Biochemist: What surface does this nanobody cover on its target, the Ascaridoidea homolog of vacuolar protein sorting-associated protein 8?

The target sequence is: MGCNKVHSETSRVSEYLQNLILEGNLNQFEASVVRIPIDRQDIHYVMTTCRANRLHDGIIYVYNKALSDYLSPLEEMFENLSGFVDGEVLSDCEIAQGNKLLLYLQCCLAGRAYPFGSLPDDLVDKIPLQTYRCLI

The starting nanobody is: QVQLQESGGGLVQAGGSLRLSCAASGSISSINYVGWYRQAPGKLRELVAAINKYENTKYADSVKGRFTISRDNAKNTVYLQMNSLKAEDTAVYYCNAIYLTTGGLTEYWGQGTQVTVSS

Here is the predicted structure of the unmutated complex.
């Protein structure tokens, strides 16, 4: 029953996501990316598209789910925020990015997934410690 | 540009062990993710094991407890120690490295090394 189901579903997922971009529907694209299991997605296409369109939740999702990397998104957000503070009045967009950093940091320190849910069991204790060391 | 070269594949009897190596031409300390994938004839390529630059690891369920991924930054090499090998482990094994930046994703693949487990 399911012998080719995974391959078929991956092709359908890729077509669905590509069509959302063709339609200009970035909000639904990102909402779909963070809800569809990562092993059914083409992470090269997804990451490239999220970078090009500044879809930060999509970027975080690929880092966390595909690469088990919880610290690189944190470092990236710190770097981006540092550039904003260097003599510029913060826009609403920059404030929103700062709020996203704070929520992401809270999740990492608590050993929880961003923006909600559980980390894999082998990471629950590791990620808070790695995050704390990144802050010092 | 990073180049990846796999080695350590070959023929081994069931229950035996092999250690695959993936040597990188650049420093692996800056590479975000290194994974070992495998592909048997007629099947899709699947992740076997991965290690990121923070040494967080993940394993396919079919290899947990038998395979161990590790990295040696001084030798710019990632290893896959494969113990208790079974016939279903027979495949071409590929090394994959991913370098993620704010501007994009750069992905490198090795050419693959054959692992054959005889009954």
């Amino acid at each position: 029953m399911g012998c080719n189901k995974v391959h078929s579903e991956t092709s359908r997922v890729s077509e669905y996501l590509q069509n959302l971009i063709l339609e200009g529907n970035l909000n639904q694209f990102e909402a779909s990316v963070v809800r569809i299991p990562i092993d059914r997605q083409d992470i090269h296409y997804v990451m490239t598209t999220c970078r090009a369109n500044r879809l930060h939740d999509g970027i975080i999702y690929v880092y966390n789910k595909a690469l088990s990397d919880y610290l690189s998104p944190l470092e990236e957000m710190f770097e981006n925020l540092s550039g904003f503070v260097d003599g510029e009045v913060l826009s609403d967009c920059e404030i929103a990015q700062g709020n996203k950093l704070l929520l992401y940091l809270q999740c990492c320190l608590a050993g929880r997934a961003y923006p909600f849910g559980s980390l894999p069991d082998d990471l629950v204790d590791k990620i808070p410690l790695q995050t704390y060391r990144c802050l010092i | 540009q990073v180049q990846l070269q796999e080695s350590g594949g070959g023929l081994v009897q069931a229950g035996g062990s092999l250690r695959l190596s993936c040597a990188a031409s650049g420093s692996i300390s800056s590479i975000n993710y290194v994974g070992w994938y495998r592909q048997a004839p007629g099947k899709l390529r699947e992740l076997v094991a991965a290690i990121n630059k923070y040494e967080n690891t993940k394993y396919a369920d079919s290899v947990k407890g038998r395979f161990t991924i590790s990295r040696d930054n001084a030798k710019n090499t990632v290893y896959l120690q494969m113990n208790s090998l079974k016939a279903e482990d027979t495949a071409v094994y590929y090394c994959n490295a991913i370098y993620l930046t704010t501007g994009g994703l750069t992905e490198y693949w090795g050419q693959g090394t054959q692992v054959t487990v005889s009954s």

Structural biologist: A mostly helical surface that mixes hydrophobic and charged side chains. All structures and outcomes here are computed, with no assay behind them. Numbering runs sequentially along each chain, without an antibody scheme. The binder's Y33 in CDR1 and I98 and L100 in CDR3 gather around target L67. CDR3 also reaches target M47, R51 and Y63, while CDR2 hydrogen-bonds to target E75, Q130 and the backbone of L67 and S68.

Biochemist: What happens with T102F and L105W in CDR3?

Structural biologist: That candidate is a predicted loss, so the starting sequence remains the working design. Tryptophan keeps the leucine's contact with target M47 and reaches I43. Phenylalanine, however, finds no stable partner, and the backbone hydrogen bond from that position to target R51 disappears, which may outweigh the added packing.

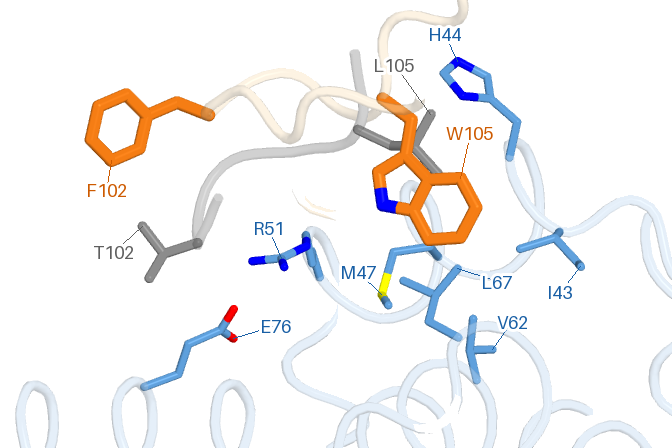
Binder edits T102F and L105W, with old side chains in gray, new ones in orange, and target residues including I43, M47 and R51 in blue. Only one of the repeated predictions is pictured each time, with dashes for its possible hydrogen bonds; the text goes by what most predictions agree on, which may be fewer bonds.

Biochemist: And G103T, in the same loop?

Structural biologist: The calculation favors it, and it becomes the working design. Glycine only grazes target R51, threonine grazes T48 and R51, and binder L105 loses its packing against target M47. These contacts don't explain the gain, though threonine might restrict a flexible loop.

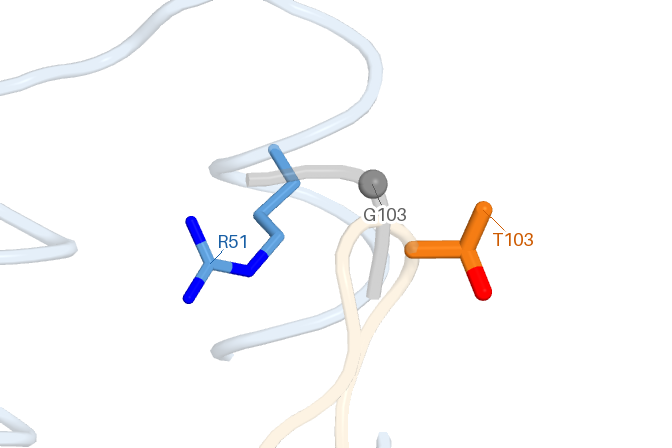
Binder edit G103T beside target R51.

Biochemist: How about T102R with G104T, on either side of it?

Structural biologist: A predicted gain, and both edits are carried forward. Where T102 only brushes target R51, arginine bonds to it through the binder backbone. It also lies against target E76, hydrogen-bonds to that residue's backbone and to N80, and forms a salt bridge with E79. Binder position 104 goes from faint contacts to no steady one. A long cation reaching acidic residues is the likelier explanation, although the edits aren't separated.

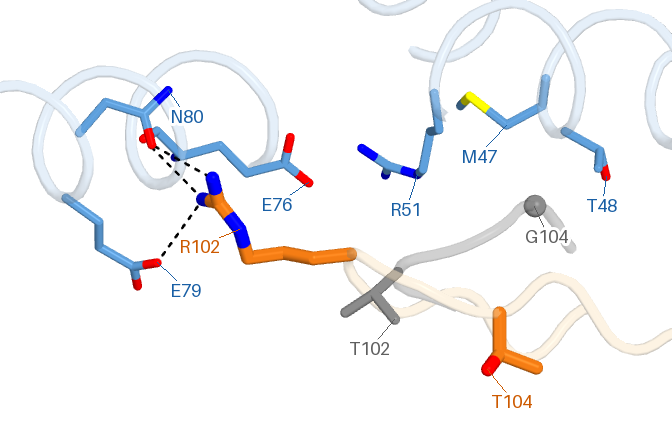
Binder edits T102R and G104T with target M47, T48, R51, E76, E79 and N80.

Biochemist: What does R102Y do?

Structural biologist: It is strongly disfavored, so arginine stays. Tyrosine retains the backbone bond to target R51 but gives up E76, E79 and N80. Binder Y54 gains a hydrogen bond to target E75, apparently too little to compensate. This single edit supports the value of arginine's charge and reach.

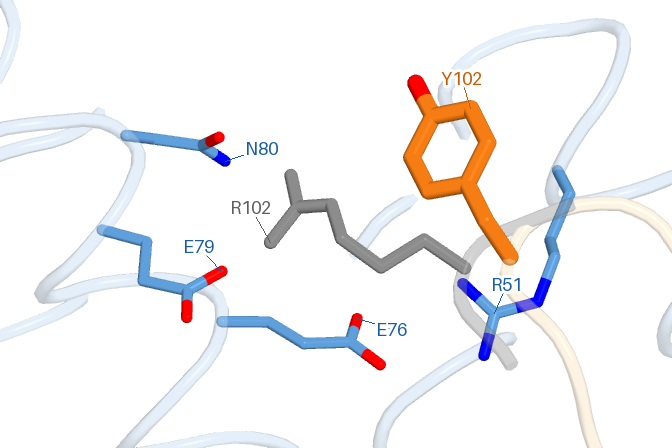
Binder edit R102Y with target R51, E76, E79 and N80.

Biochemist: Suppose Y33E in CDR1 comes with T103E.

Structural biologist: The result is a large predicted loss. Each glutamate keeps its predecessor's contact, position 33 against target L67 and position 103 just touching R51. Binder R102 gains a salt bridge to target E76 but sits near the like charge of R51, and binder K58 loses a bond to the backbone of target K65. Those mixed shifts don't identify a cause.

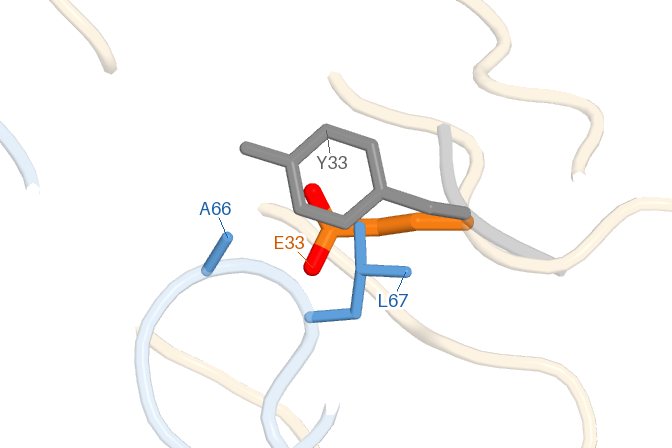
Binder edit Y33E near target A66 and L67.

Biochemist: And Y33E paired with R102S?

Structural biologist: Heavily disfavored by the calculation. The binder can't be placed reliably, so there are no new contacts to read. Serine is neutral and too short to reproduce arginine's links to target E76, E79 and N80, which plausibly contributes.

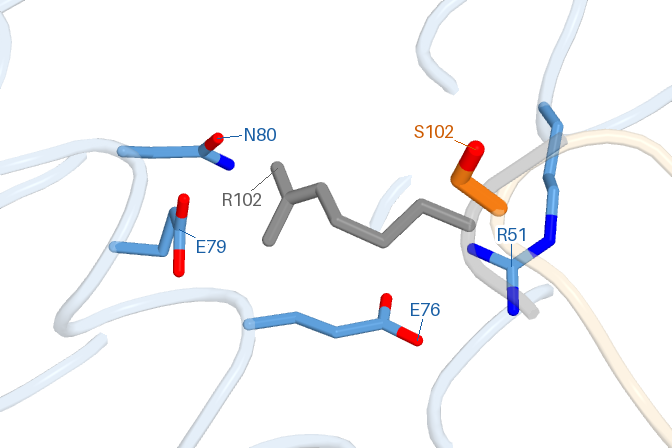
Binder edit R102S with target R51, E76, E79 and N80.

Biochemist: What about Y33E with L100I in CDR3?

Structural biologist: This candidate is favored and becomes the working design. Isoleucine keeps leucine's packing against target M47 and Y63 and adds L67, which glutamate touches as tyrosine does. Binder T104 gains a hydrogen bond to target T48, and binder Y54 one to E75, although R102 loses its backbone bond to target R51. The differently branched side chain may fit the hydrophobic patch better, but neither edit appears alone, so the credit belongs to the pair.

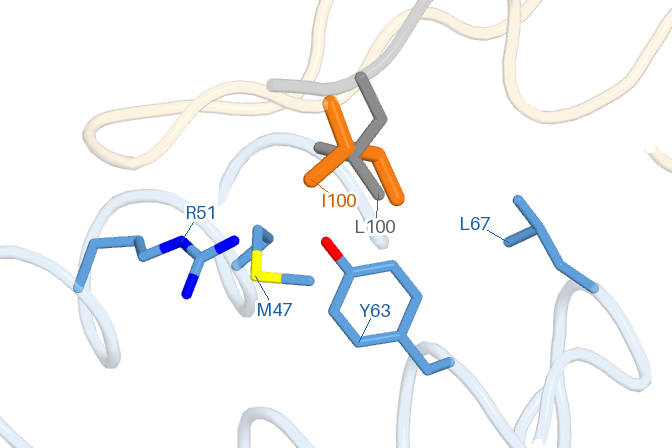
Binder edit L100I among target M47, R51, Y63 and L67.

Biochemist: How does K53Q in CDR2 fare alongside L105W?

Structural biologist: It gives a large predicted loss. Glutamine hydrogen-bonds to target S72, which lysine only skims, and tryptophan extends leucine's packing on target I43, H44 and M47 to V62 and L67. But the backbone bond to H44 goes, binder I100 loses target M47 and L67, and binder Y54 loses its bond to E75. The bulky ring may be displacing its neighbors.

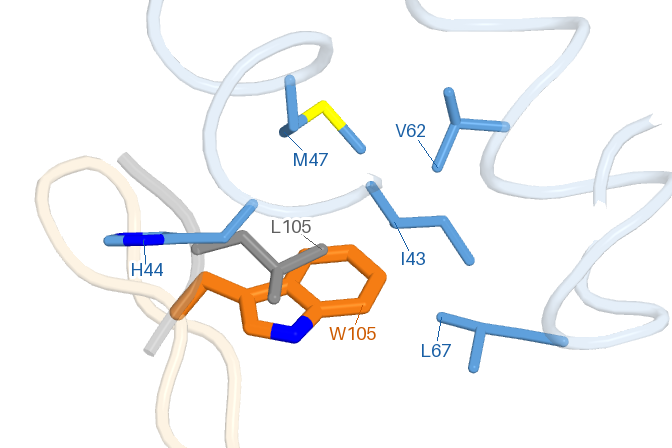
Binder edit L105W with target I43, H44, M47, V62 and L67.

Biochemist: Take Y54F in CDR2 together with I100H.

Structural biologist: The calculation strongly disfavors them and gives no dependable arrangement of the complex. Phenylalanine lacks the hydroxyl that can bond to target E75, while histidine brings a polar ring to a position facing target M47, Y63 and L67. Either could be responsible.

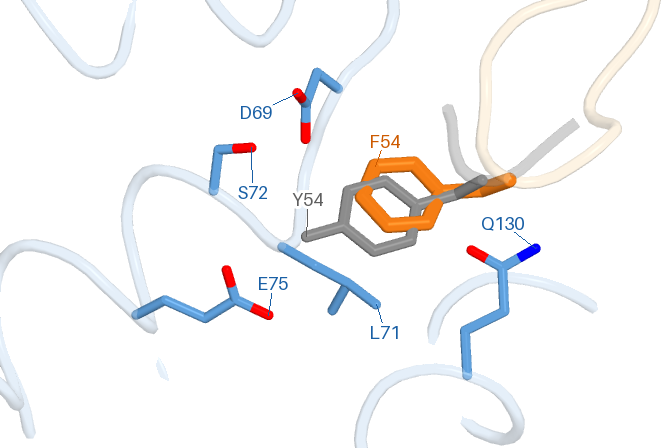
Binder edit Y54F with target D69, L71, E75 and Q130.

Biochemist: What of Y54N by itself?

Structural biologist: A predicted loss. Asparagine keeps the contact with target L71 and the backbone bond to Q130, but loses tyrosine's packing against D69 and its hydrogen bond to E75. It is probably too short to span the site.

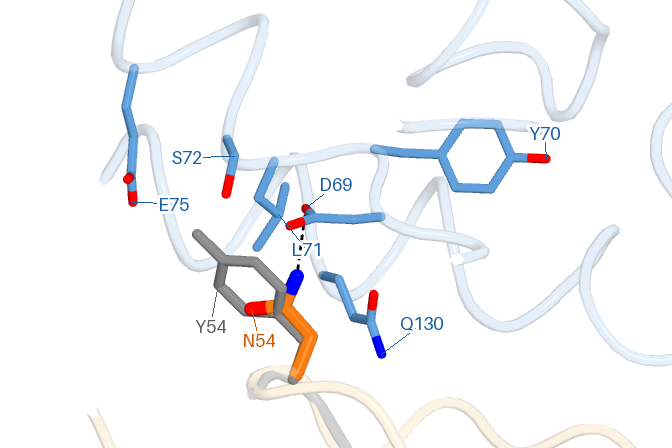
Binder edit Y54N with target D69, L71, E75 and Q130.

Biochemist: Back in CDR3, what does T101V change?

Structural biologist: It is sharply disfavored, despite the similar shape. Threonine's backbone bonds to target R51, whereas valine has no lasting target contact. Binder I100 also slips off target M47, and R102 stops packing against E76. Since the lost bond involves the backbone, the hydroxyl may act indirectly by holding the loop's shape.

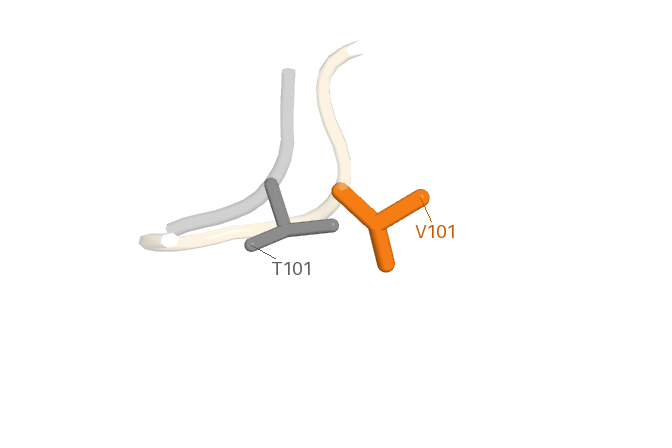
Binder edit T101V, with no target residue near enough to draw.

Biochemist: And E33K combined with Y54T?

Structural biologist: The predicted loss is large, and no trustworthy placement emerges. Lysine reverses the charge next to target L67, and threonine removes the ring that lies against target D69 and L71 and reaches toward E75. Their effects can't be told apart.

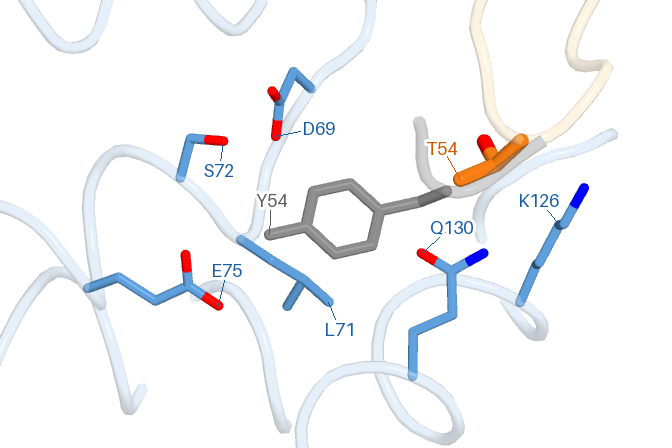
Binder edit Y54T with target D69, L71, E75, K126 and Q130.

Biochemist: How does Y54L compare with the working design?

Structural biologist: It is strongly disfavored. Leucine still rests against target D69 and L71, but the hydrogen bond to E75 and the backbone bond to Q130 both vanish. Hydrophobic packing alone seems insufficient here, and tyrosine offers a polar tip as well.

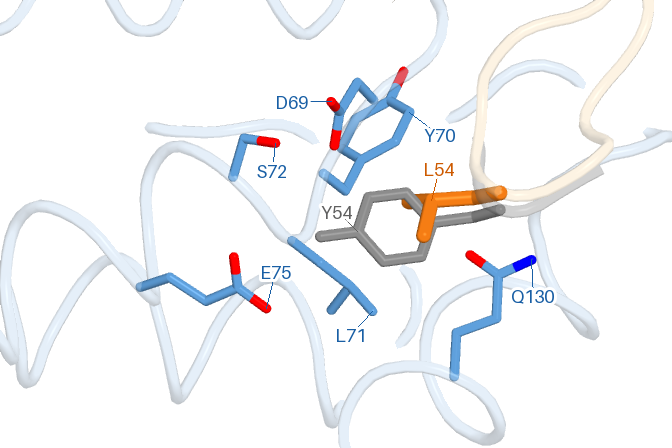
Binder edit Y54L with target D69, L71, E75 and Q130.

Biochemist: What comes of N52Y and T57D, both in CDR2?

Structural biologist: A large predicted loss. Tyrosine trades asparagine's hydrogen bonds to the backbone of target L67 and S68 for simple packing against L67. Aspartate loses threonine's glancing contact with target D122, perhaps through charge repulsion, and binder K58 loses its bond to the backbone of target A66.

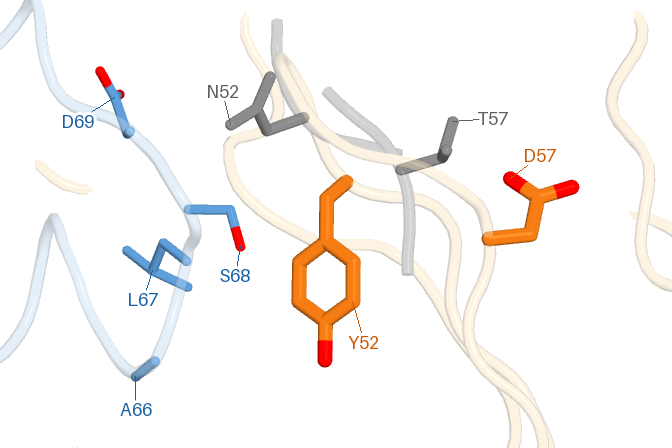
Binder edits N52Y and T57D near target A66, L67, S68 and D69.

Biochemist: Consider T101Y with E107Q in CDR3.

Structural biologist: The calculation disfavors that pair by a wide margin. Tyrosine loses the backbone bond to target R51, and binder I100 comes away from target M47 and L67. Glutamine merely brushes target I43, where glutamate has no stable contact. The resemblance to T101V suggests a disturbed loop, without clearing E107Q.

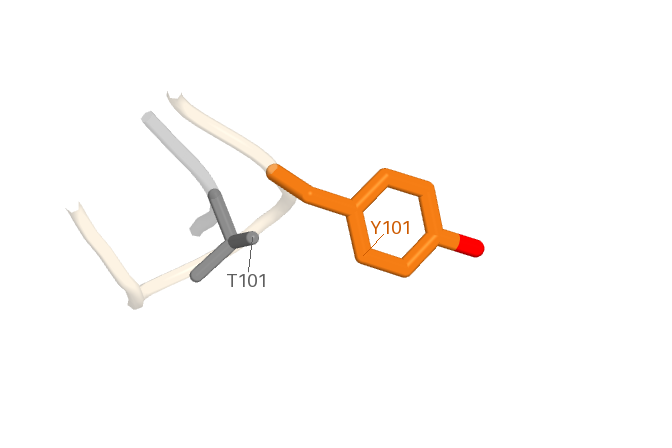
Binder edit T101Y, with no target residue close enough to show.

Biochemist: What about N52L alone?

Structural biologist: It brings a steep predicted loss. Leucine sits against target L67 and S68, but its side chain cannot hydrogen-bond to their backbone as asparagine's does. Binder N56 also loses its bond to target S68, although K53 gains one to S72. This stretch of target backbone appears to need a polar partner.

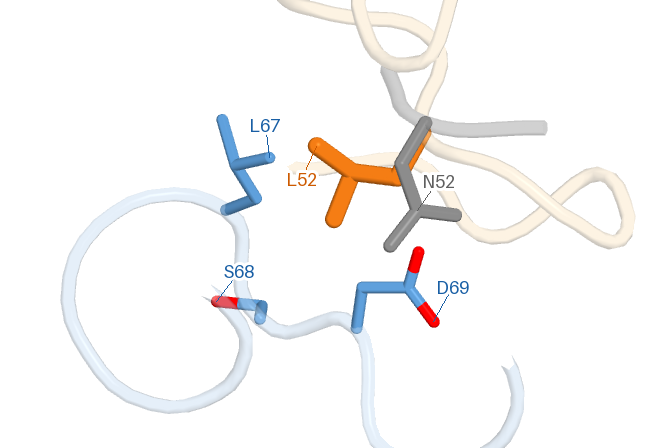
Binder edit N52L beside target L67, S68 and D69.

Biochemist: And N56Q, further along CDR2?

Structural biologist: Strongly disfavored. Asparagine hydrogen-bonds to target Q130 and the S68 backbone while resting against L123. Glutamine makes only glancing contact with target S68, I127 and Q130. The amide is the same, so the extra methylene probably moves it out of register.

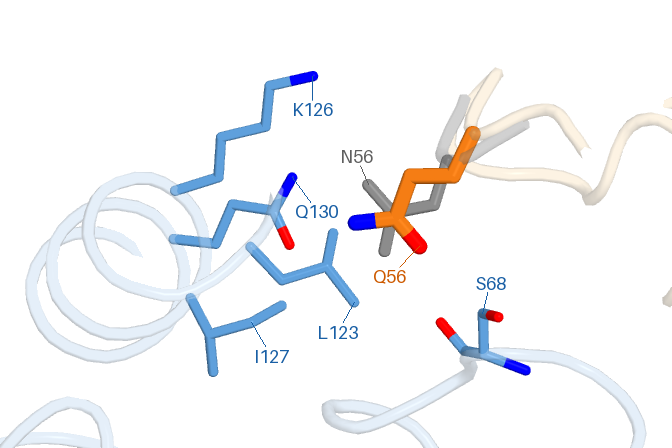
Binder edit N56Q with target S68, L123, I127 and Q130.

Biochemist: What happens when K58F in CDR2 accompanies R102Y?

Structural biologist: There is a large predicted loss, with the complex too uncertain to assign contacts. In the working design, lysine bonds to the backbone of target A66, and arginine forms salt bridges with target E76 and E79. R102Y is already disfavored alone in an earlier background, so this says little about K58F.

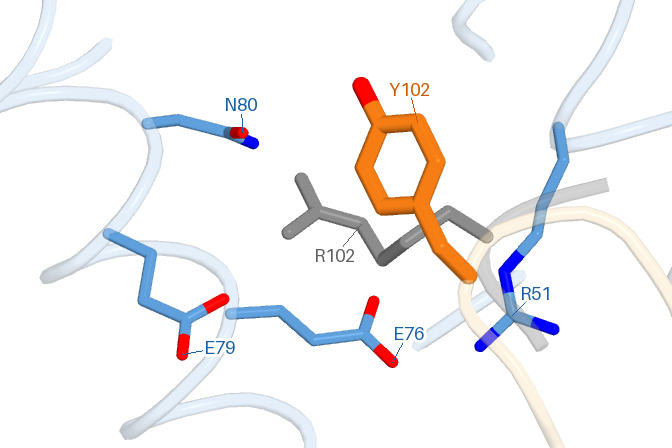
Binder edit R102Y near target R51, E76, E79 and N80.

Biochemist: Which design comes out best overall?

Structural biologist: The one carrying Y33E, L100I, T102R, G103T and G104T. It shows a large predicted gain over the start, and its interface is modelled with confidence.

Its sequence is: QVQLQESGGGLVQAGGSLRLSCAASGSISSINEVGWYRQAPGKLRELVAAINKYENTKYADSVKGRFTISRDNAKNTVYLQMNSLKAEDTAVYYCNAIYITRTTLTEYWGQGTQVTVSS

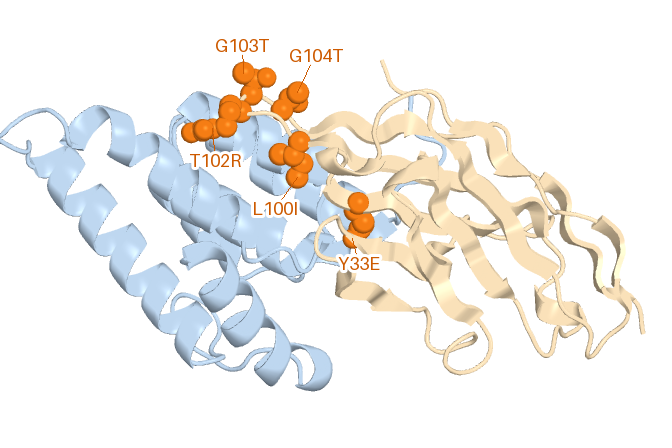
The whole final complex, with the target pale blue, the binder pale orange, and side chains that differ from the start as orange spheres.

Biochemist: So what does this target want from a binder?

Structural biologist: In CDR2, the predictions favor precisely sized polar side chains: N52 and N56 bonding to the target backbone around S68, and Y54 lying against target D69 and L71 while reaching E75. In CDR3, they favor moderately sized hydrophobic residues, I98, I100 and L105, over the target patch of I43, M47, Y63 and L67, and arginine at 102 for target E76, E79 and N80. Threonine is preferred at binder positions 101 and 103, possibly for loop shape. Binder E33 against target L67 and T104 against T48 belong to the best design, but their individual value is unresolved.

The predictions argue against replacing binder Y54 or T101, making position 52 hydrophobic, lengthening position 56, or removing the arginine at 102. Tryptophan at 105 appears only in disfavored pairs despite touching more of the target, so added packing deserves caution when it comes at the cost of existing hydrogen bonds.